A tyrosine on a helix, lying beside an exposed β-strand, marked the binding site on the target, a bacterial (R)-specific enoyl-CoA hydratase. Variants of an 83-residue minibinder were compared at this site. All structures and effects described here came from computational prediction and assessment of the interface, and none was measured.

Target sequence: MLLGKKRKLGRKLTEIQVGEKLELTEKIEDKDLLLYLGLTNDANPLYIQHDYASQTPFKKPIVPSIMLTGIITSAVSKYLPGPGSHIISQDIAFPKPVYHYATIQFLFEVAEVNDEDHSIVMNILGTDDNQQTVIKGSITVCPPHRLEPMESSALENF

Starting binder: SNLDVDAAVAAASADYAASKAAVTILVFPYDDYNDLAIIIKEDGEITLYAAGKEMSFTLDLDDGEFPKKLKKQLEKFLKEVAQ

Backbone model:
Amino acid sequence: MLLGKKRKLGRKLTEIQVGEKLELTEKIEDKDLLLYLGLTNDANPLYIQHDYASQTPFKKPIVPSIMLTGIITSAVSKYLPGPGSHIISQDIAFPKPVYHYATIQFLFEVAEVNDEDHSIVMNILGTDDNQQTVIKGSITVCPPHRLEPMESSALENF
Amino acid sequence: SNLDVDAAVAAASADYAASKAAVTILVFPYDDYNDLAIIIKEDGEITLYAAGKEMSFTLDLDDGEFPKKLKKQLEKFLKEVAQ
């Protein structure tokens, strides 16, 4: 029997039920903006230029919506289903702007478990400190696949 | 650490969804690099995870002393995390 180092994977499709929840709170900090811009080259003046943003109804730079999506995808990869997950699709709305140093509470809830597609659908809600909805939508995720040693070779460890 | 223990216990204790859902995962900031995860299963099995360490135990989710018992386990776990 070959016992390799166990890989930490998230929860398999058969371990996930409708109604499961993930709740997390995230504070949006300026340092993450610089990393986002460097990675994406998204230098939209609405995100970075106070002179421009002050002239808009937003009044000051807003957090890029894709950066908020990054928090969502990170949560999927870490917690539900967890490591080994693949995001098939996202349908996310951003009804209100998010400003830097805001605190956002995210709620994920499993709405569907689809055996034929090897996928789950989770509803997502993000609210700010004023109880305003700033994120709303859903995400379709492929949970990690089962990885097991070949059973017929398990007894050949001589 | 940046963790508000009383707030985390209150959130976990006030969540009737934890008793109604097969699994509820609550995530709180612990320090600059780590989160605390509290994982609650409908049968009362609870797992605490932070900084690569974990602790599991079972509580009665309908127990009126659930917040007090959860707080005791969380404080014990946090001592182990801090070493």

In the starting model, the binder's first strand paired with the target strand, with binder Val23, Ile25 and Val27 making backbone hydrogen bonds along target Lys21 and Glu23. Binder Ile25 and Val27 also rested against the tyrosine, Tyr79, and binder Asp35 hydrogen-bonded to it. Each round was built on and compared with the best design so far, called the template.

## Round 1: D15S+A22P

Predicted affinity increased greatly with D15S+A22P. In the binder's first helix, Asp15 had placed a negative charge near target Glu23, whereas the neutral Ser15 hydrogen-bonded to both Glu23 and Lys21. In the loop before the first strand, Ala22 had only grazed target Gln17, while Pro22 lay against Gln17, Gly19 and Glu20. Relief of repulsion and a better-fitting loop may both have helped, but this round could not separate them. Both substitutions entered the template.

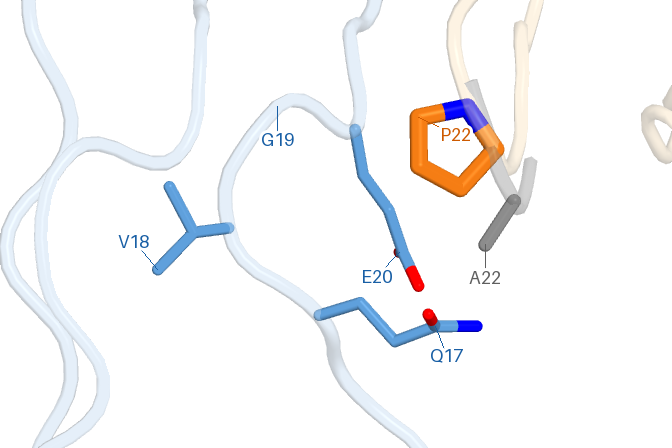
A22P beside target Gln17, Val18, Gly19 and Glu20, with the old side chain in gray, the new one in orange and target residues in blue. Only one of the repeated predictions is pictured each time, with dashes for its possible hydrogen bonds; the text goes by what most predictions agree on, which may be fewer bonds.

## Round 2: Y16E

Y16E was predicted to be strongly deleterious and was dropped. Tyr16, in the binder's first helix, had made only marginal contact with target Lys21. The variant could not be placed reliably on the target, so its contacts were unknown. An added negative charge may have suited neither the binder's fold nor a target strand bearing glutamates.

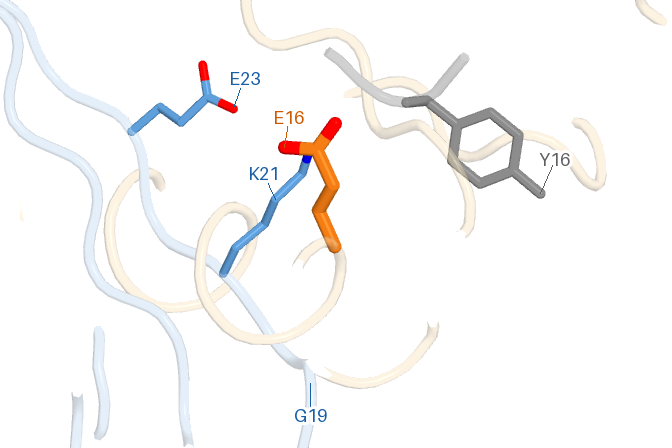
Y16E laid onto the earlier design's pose, with target Gly19, Lys21 and Glu23.

## Round 3: I25W

The I25W variant scored far below the template, so Ile25 stayed. In the middle of the pairing strand, tryptophan kept the same backbone bonds and still touched target Leu22 and Tyr79, but binder Ser19 lost its hydrogen bond to target Lys21. The bulky indole may have fitted poorly between the target's strand and helix, shifting the binder.

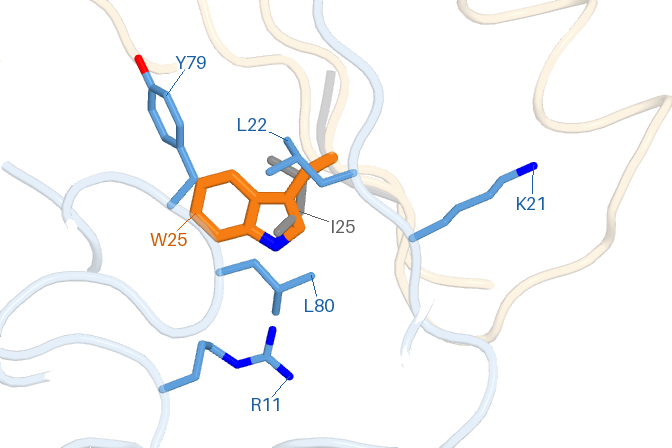
I25W among target Arg11, Lys21, Leu22, Tyr79 and Leu80.

## Round 4: Y49E

Predicted binding was improved by Y49E, which was carried forward. Neither tyrosine nor glutamate at this position on the binder's third strand held a consistent contact with the target in this comparison, so the contacts did not explain the gain.

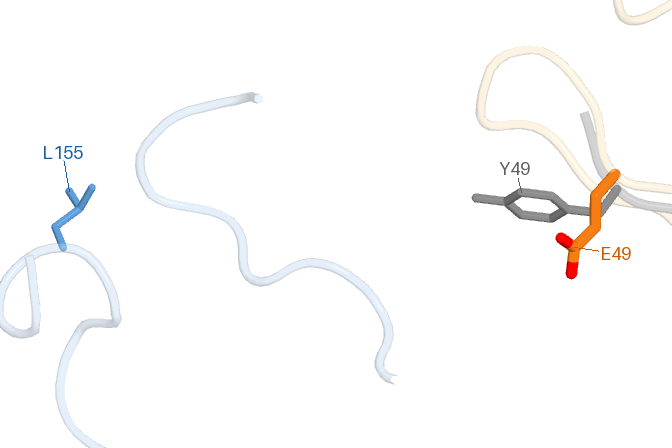
Y49E shown with target Leu155.

## Round 5: A11R

A11R was predicted to be neutral and was not adopted. Ala11, in the binder's first helix, had no stable target contact, whereas arginine formed a salt bridge with target Glu23 and a hydrogen bond to Thr25. Meanwhile, binder Asp35 lost its bond to target Tyr79. That loss, or the cost of desolvating and ordering a long side chain, may have cancelled the gains.

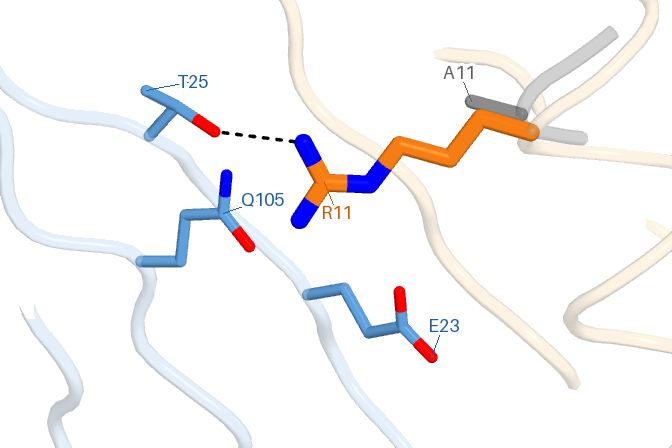
A11R near target Glu23, Thr25 and Gln105.

## Round 6: S15Q

With S15Q, predicted affinity decreased, and the template kept Ser15. The serine's hydrogen bonds to target Lys21 and Glu23 gave way to glancing contacts, and Lys21 also lost its interactions with binder Ser19 and Thr24. Since glutamine is also neutral and polar, serine's small size probably mattered where the helix approached the target strand.

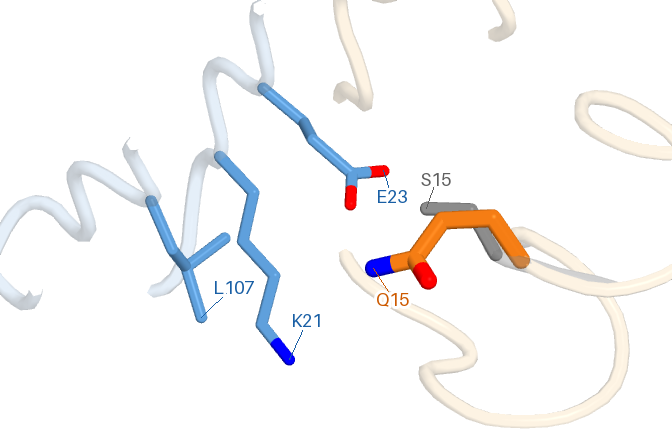
S15Q facing target Lys21, Glu23 and Leu107.

## Round 7: V23L

V23L left predicted binding essentially unchanged, and Val23 remained. At the start of the binder's pairing strand, leucine preserved the backbone bond to target Lys21 and the contact with Glu20, and also reached Arg11. Binder Pro22, however, lost contact with target Glu20, suggesting an even trade.

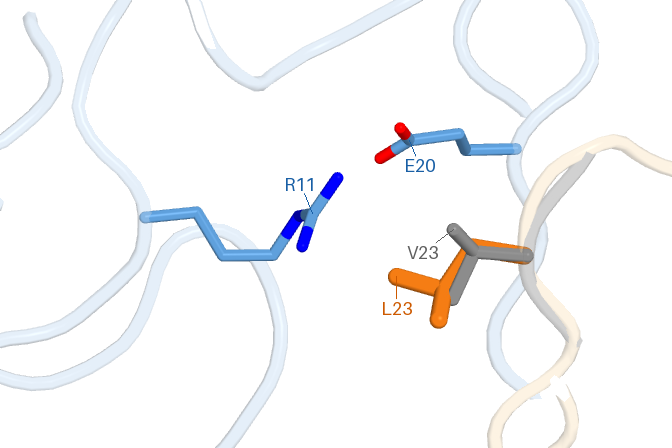
V23L with target Arg11 and Glu20.

## Round 8: Y16L

Y16L was predicted to be beneficial and joined the template. Neither side chain at this helix position touched the target consistently, so direct contacts offered no explanation. Taken with Y16E, the result suggested a preference for a hydrophobic residue here. Leucine, a good helix former, may have supported the binder's own structure.

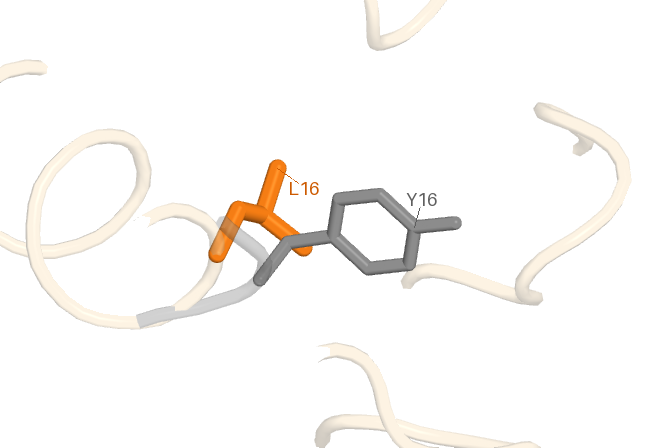
Y16L, with no target residue close enough to be drawn.

## Round 9: F28L+A37V

The pair F28L+A37V was predicted to be harmless but offered no advantage, and neither was kept. Binder position 28, on the first strand, lacked a lasting target contact with either residue. On the second strand, Val37 leaned on target Tyr79 as alanine had, so the interface appeared little altered.

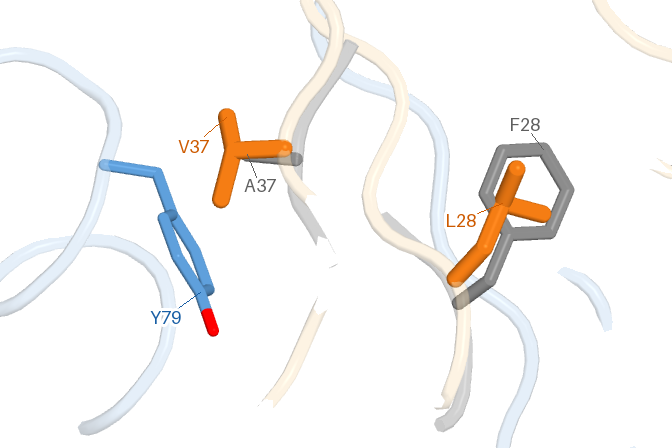
F28L+A37V shown with target Tyr79.

## Round 10: T24Y+L26F

T24Y+L26F scored level with the template, which stayed as it was. On the binder's pairing strand, Tyr24 kept threonine's contact with target Lys21 and added a hydrogen bond to Glu23, while Phe26 lay against Glu23 as leucine had. Binder Ser15 lost its bonds to Lys21, and binder Ile25 lost a contact with target Leu80. The aromatic pair seemed to redistribute interactions without a net benefit.

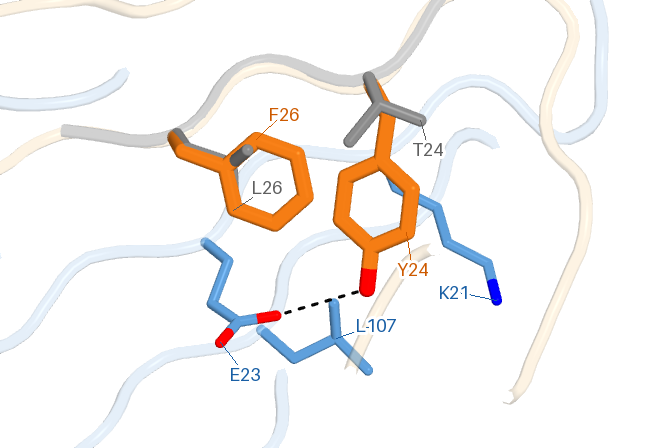
T24Y+L26F alongside target Lys21, Glu23 and Leu107.

## Round 11: P22Q

Predicted binding was reduced by P22Q, and Pro22 was retained. In the binder loop, glutamine hydrogen-bonded to target Gln17, Glu20 and the backbone of Glu15, but lacked proline's contact with Gly19. Elsewhere, binder Val23 reached target Arg11 and binder Val27 gained a backbone bond to target Thr25, while binder Ala21 and Ile25 parted from target Lys21 and Leu80, respectively. The added hydrogen bonds apparently could not replace the fit or rigidity of proline.

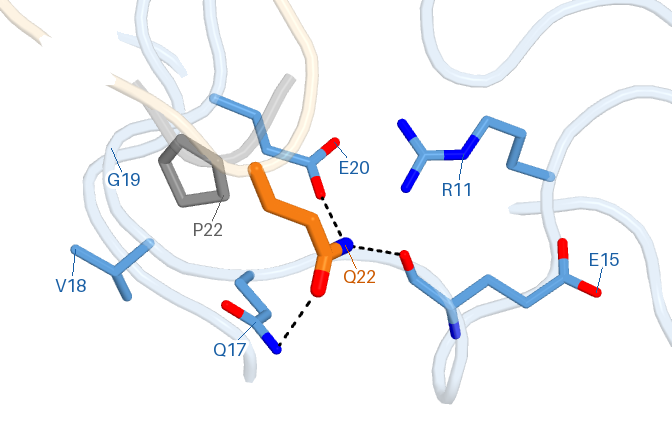
P22Q near target Arg11, Glu15, Gln17, Gly19 and Glu20.

## Round 12: P22T

P22T was predicted to be harmful and was set aside. Threonine touched only target Gln17, where proline had also covered Gly19 and Glu20. As with glutamine, the binder loop probably lost both close packing and the backbone restraint of the ring.

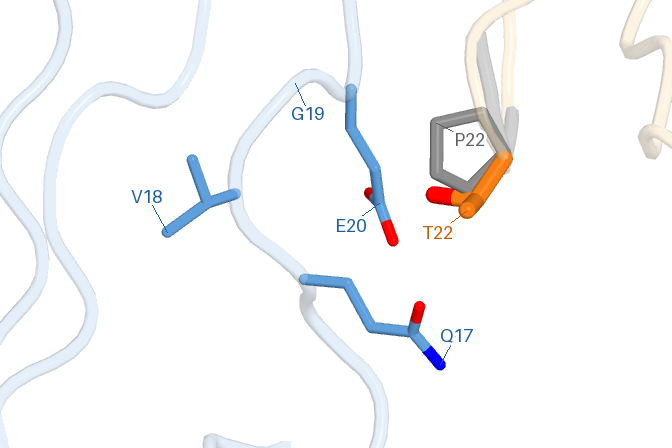
P22T beside target Gln17, Val18, Gly19 and Glu20.

## Round 13: P22M+A37M

Predicted affinity decreased sharply with P22M+A37M, and both were discarded. Binder Met22 kept only the target Gln17 contact out of those proline had made. Binder Met37 still met target Tyr79, but binder Ile25 no longer did. Losing proline probably contributed, and Met37 may have crowded the tyrosine, although the share of each substitution was unresolved.

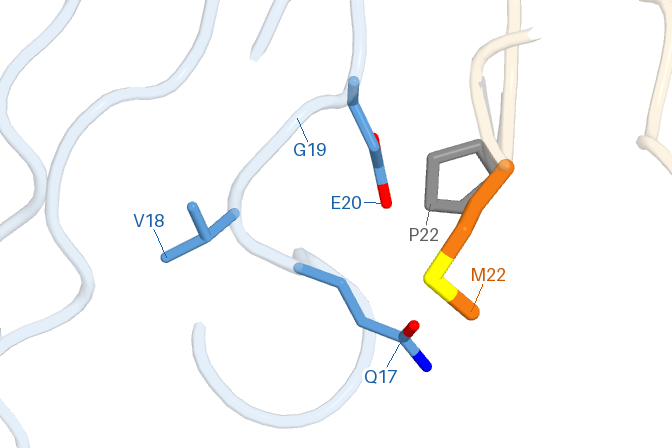
P22M with target Gln17, Val18, Gly19 and Glu20.

## Round 14: A37R

The substitution A37R was predicted to be neutral, so Ala37 stayed on the binder's second strand. Arginine maintained contact with target Tyr79 and added a hydrogen bond to the backbone of Lys78. Binder Ile25 again lost contact with Tyr79, which may have offset the new bond.

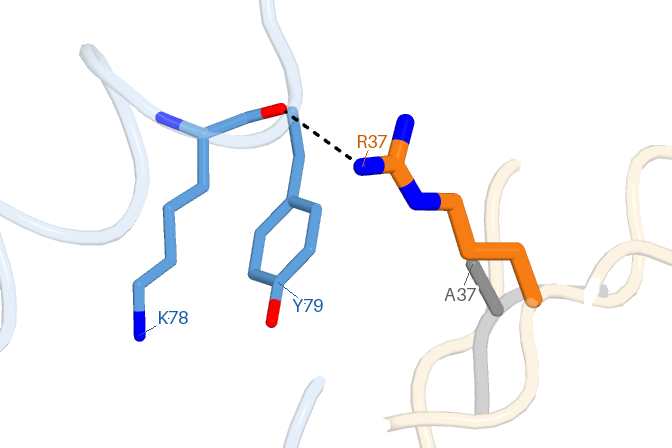
A37R next to target Lys78 and Tyr79.

## Round 15: I25D

I25D scored far below the template and was rejected. The backbone bonds to target Lys21 and Glu23 survived, as did contact with Leu22, but aspartate did not reach Tyr79 or Leu80. Binder Ala37 also separated from Tyr79. A short, charged side chain probably lost packing and paid a desolvation cost in this hydrophobic patch.

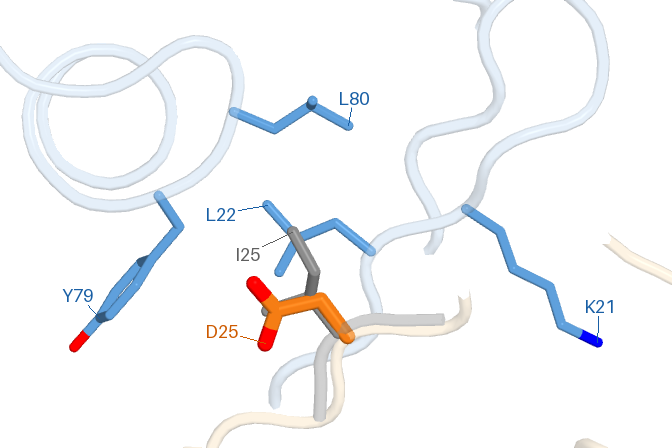
I25D among target Lys21, Leu22, Tyr79 and Leu80.

## Round 16: V23L

V23L, now on the template containing Leu16, again left predicted binding about unchanged and was not kept. Leucine retained valine's contacts and added target Arg11. This time binder Ile25 lost target Leu80 and binder Ala37 lost target Tyr79, consistent with another exchange of contacts.

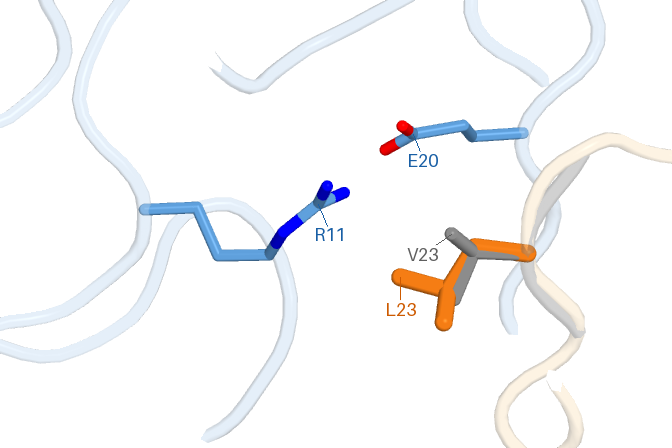
V23L beside target Arg11 and Glu20.

## The resulting design and what the predictions favored

The best design carried D15S+Y16L+A22P+Y49E. It scored far above the start, and its interface was predicted with confidence.

Final binder: SNLDVDAAVAAASASLAASKAPVTILVFPYDDYNDLAIIIKEDGEITLEAAGKEMSFTLDLDDGEFPKKLKKQLEKFLKEVAQ

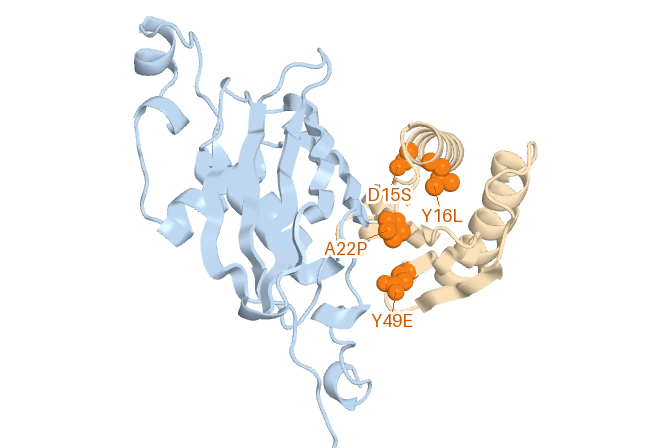
The whole final complex, with the target in pale blue, the binder in pale orange and the side chains that differ from the start as orange spheres.

The predictions favored a binder strand paired with target Lys21 and Glu23 through the backbone of positions 23, 25 and 27. Binder Ile25 covered target Leu22, Tyr79 and Leu80, while binder Val27, Asp35 and Ala37 also surrounded Tyr79. Position 25 was best served by a medium-sized hydrophobic side chain, position 22 by proline against the target's Gln17 to Glu20 stretch, and position 15 by a small, neutral hydrogen-bonding residue.

Leucine at binder position 16 and glutamate at 49 were also favored, for less certain reasons. In the final model, binder Glu49 and Glu54 formed salt bridges with target Lys8, hinting at a charge benefit not evident when Y49E was first compared.

The predictions argued against great bulk or negative charge at binder position 25, glutamate at 16, glutamine at 15 and replacement of Pro22. Larger side chains at 11, 23, 24, 26 and 37 were mostly tolerated but brought no predicted gain, and their new contacts generally came with losses elsewhere.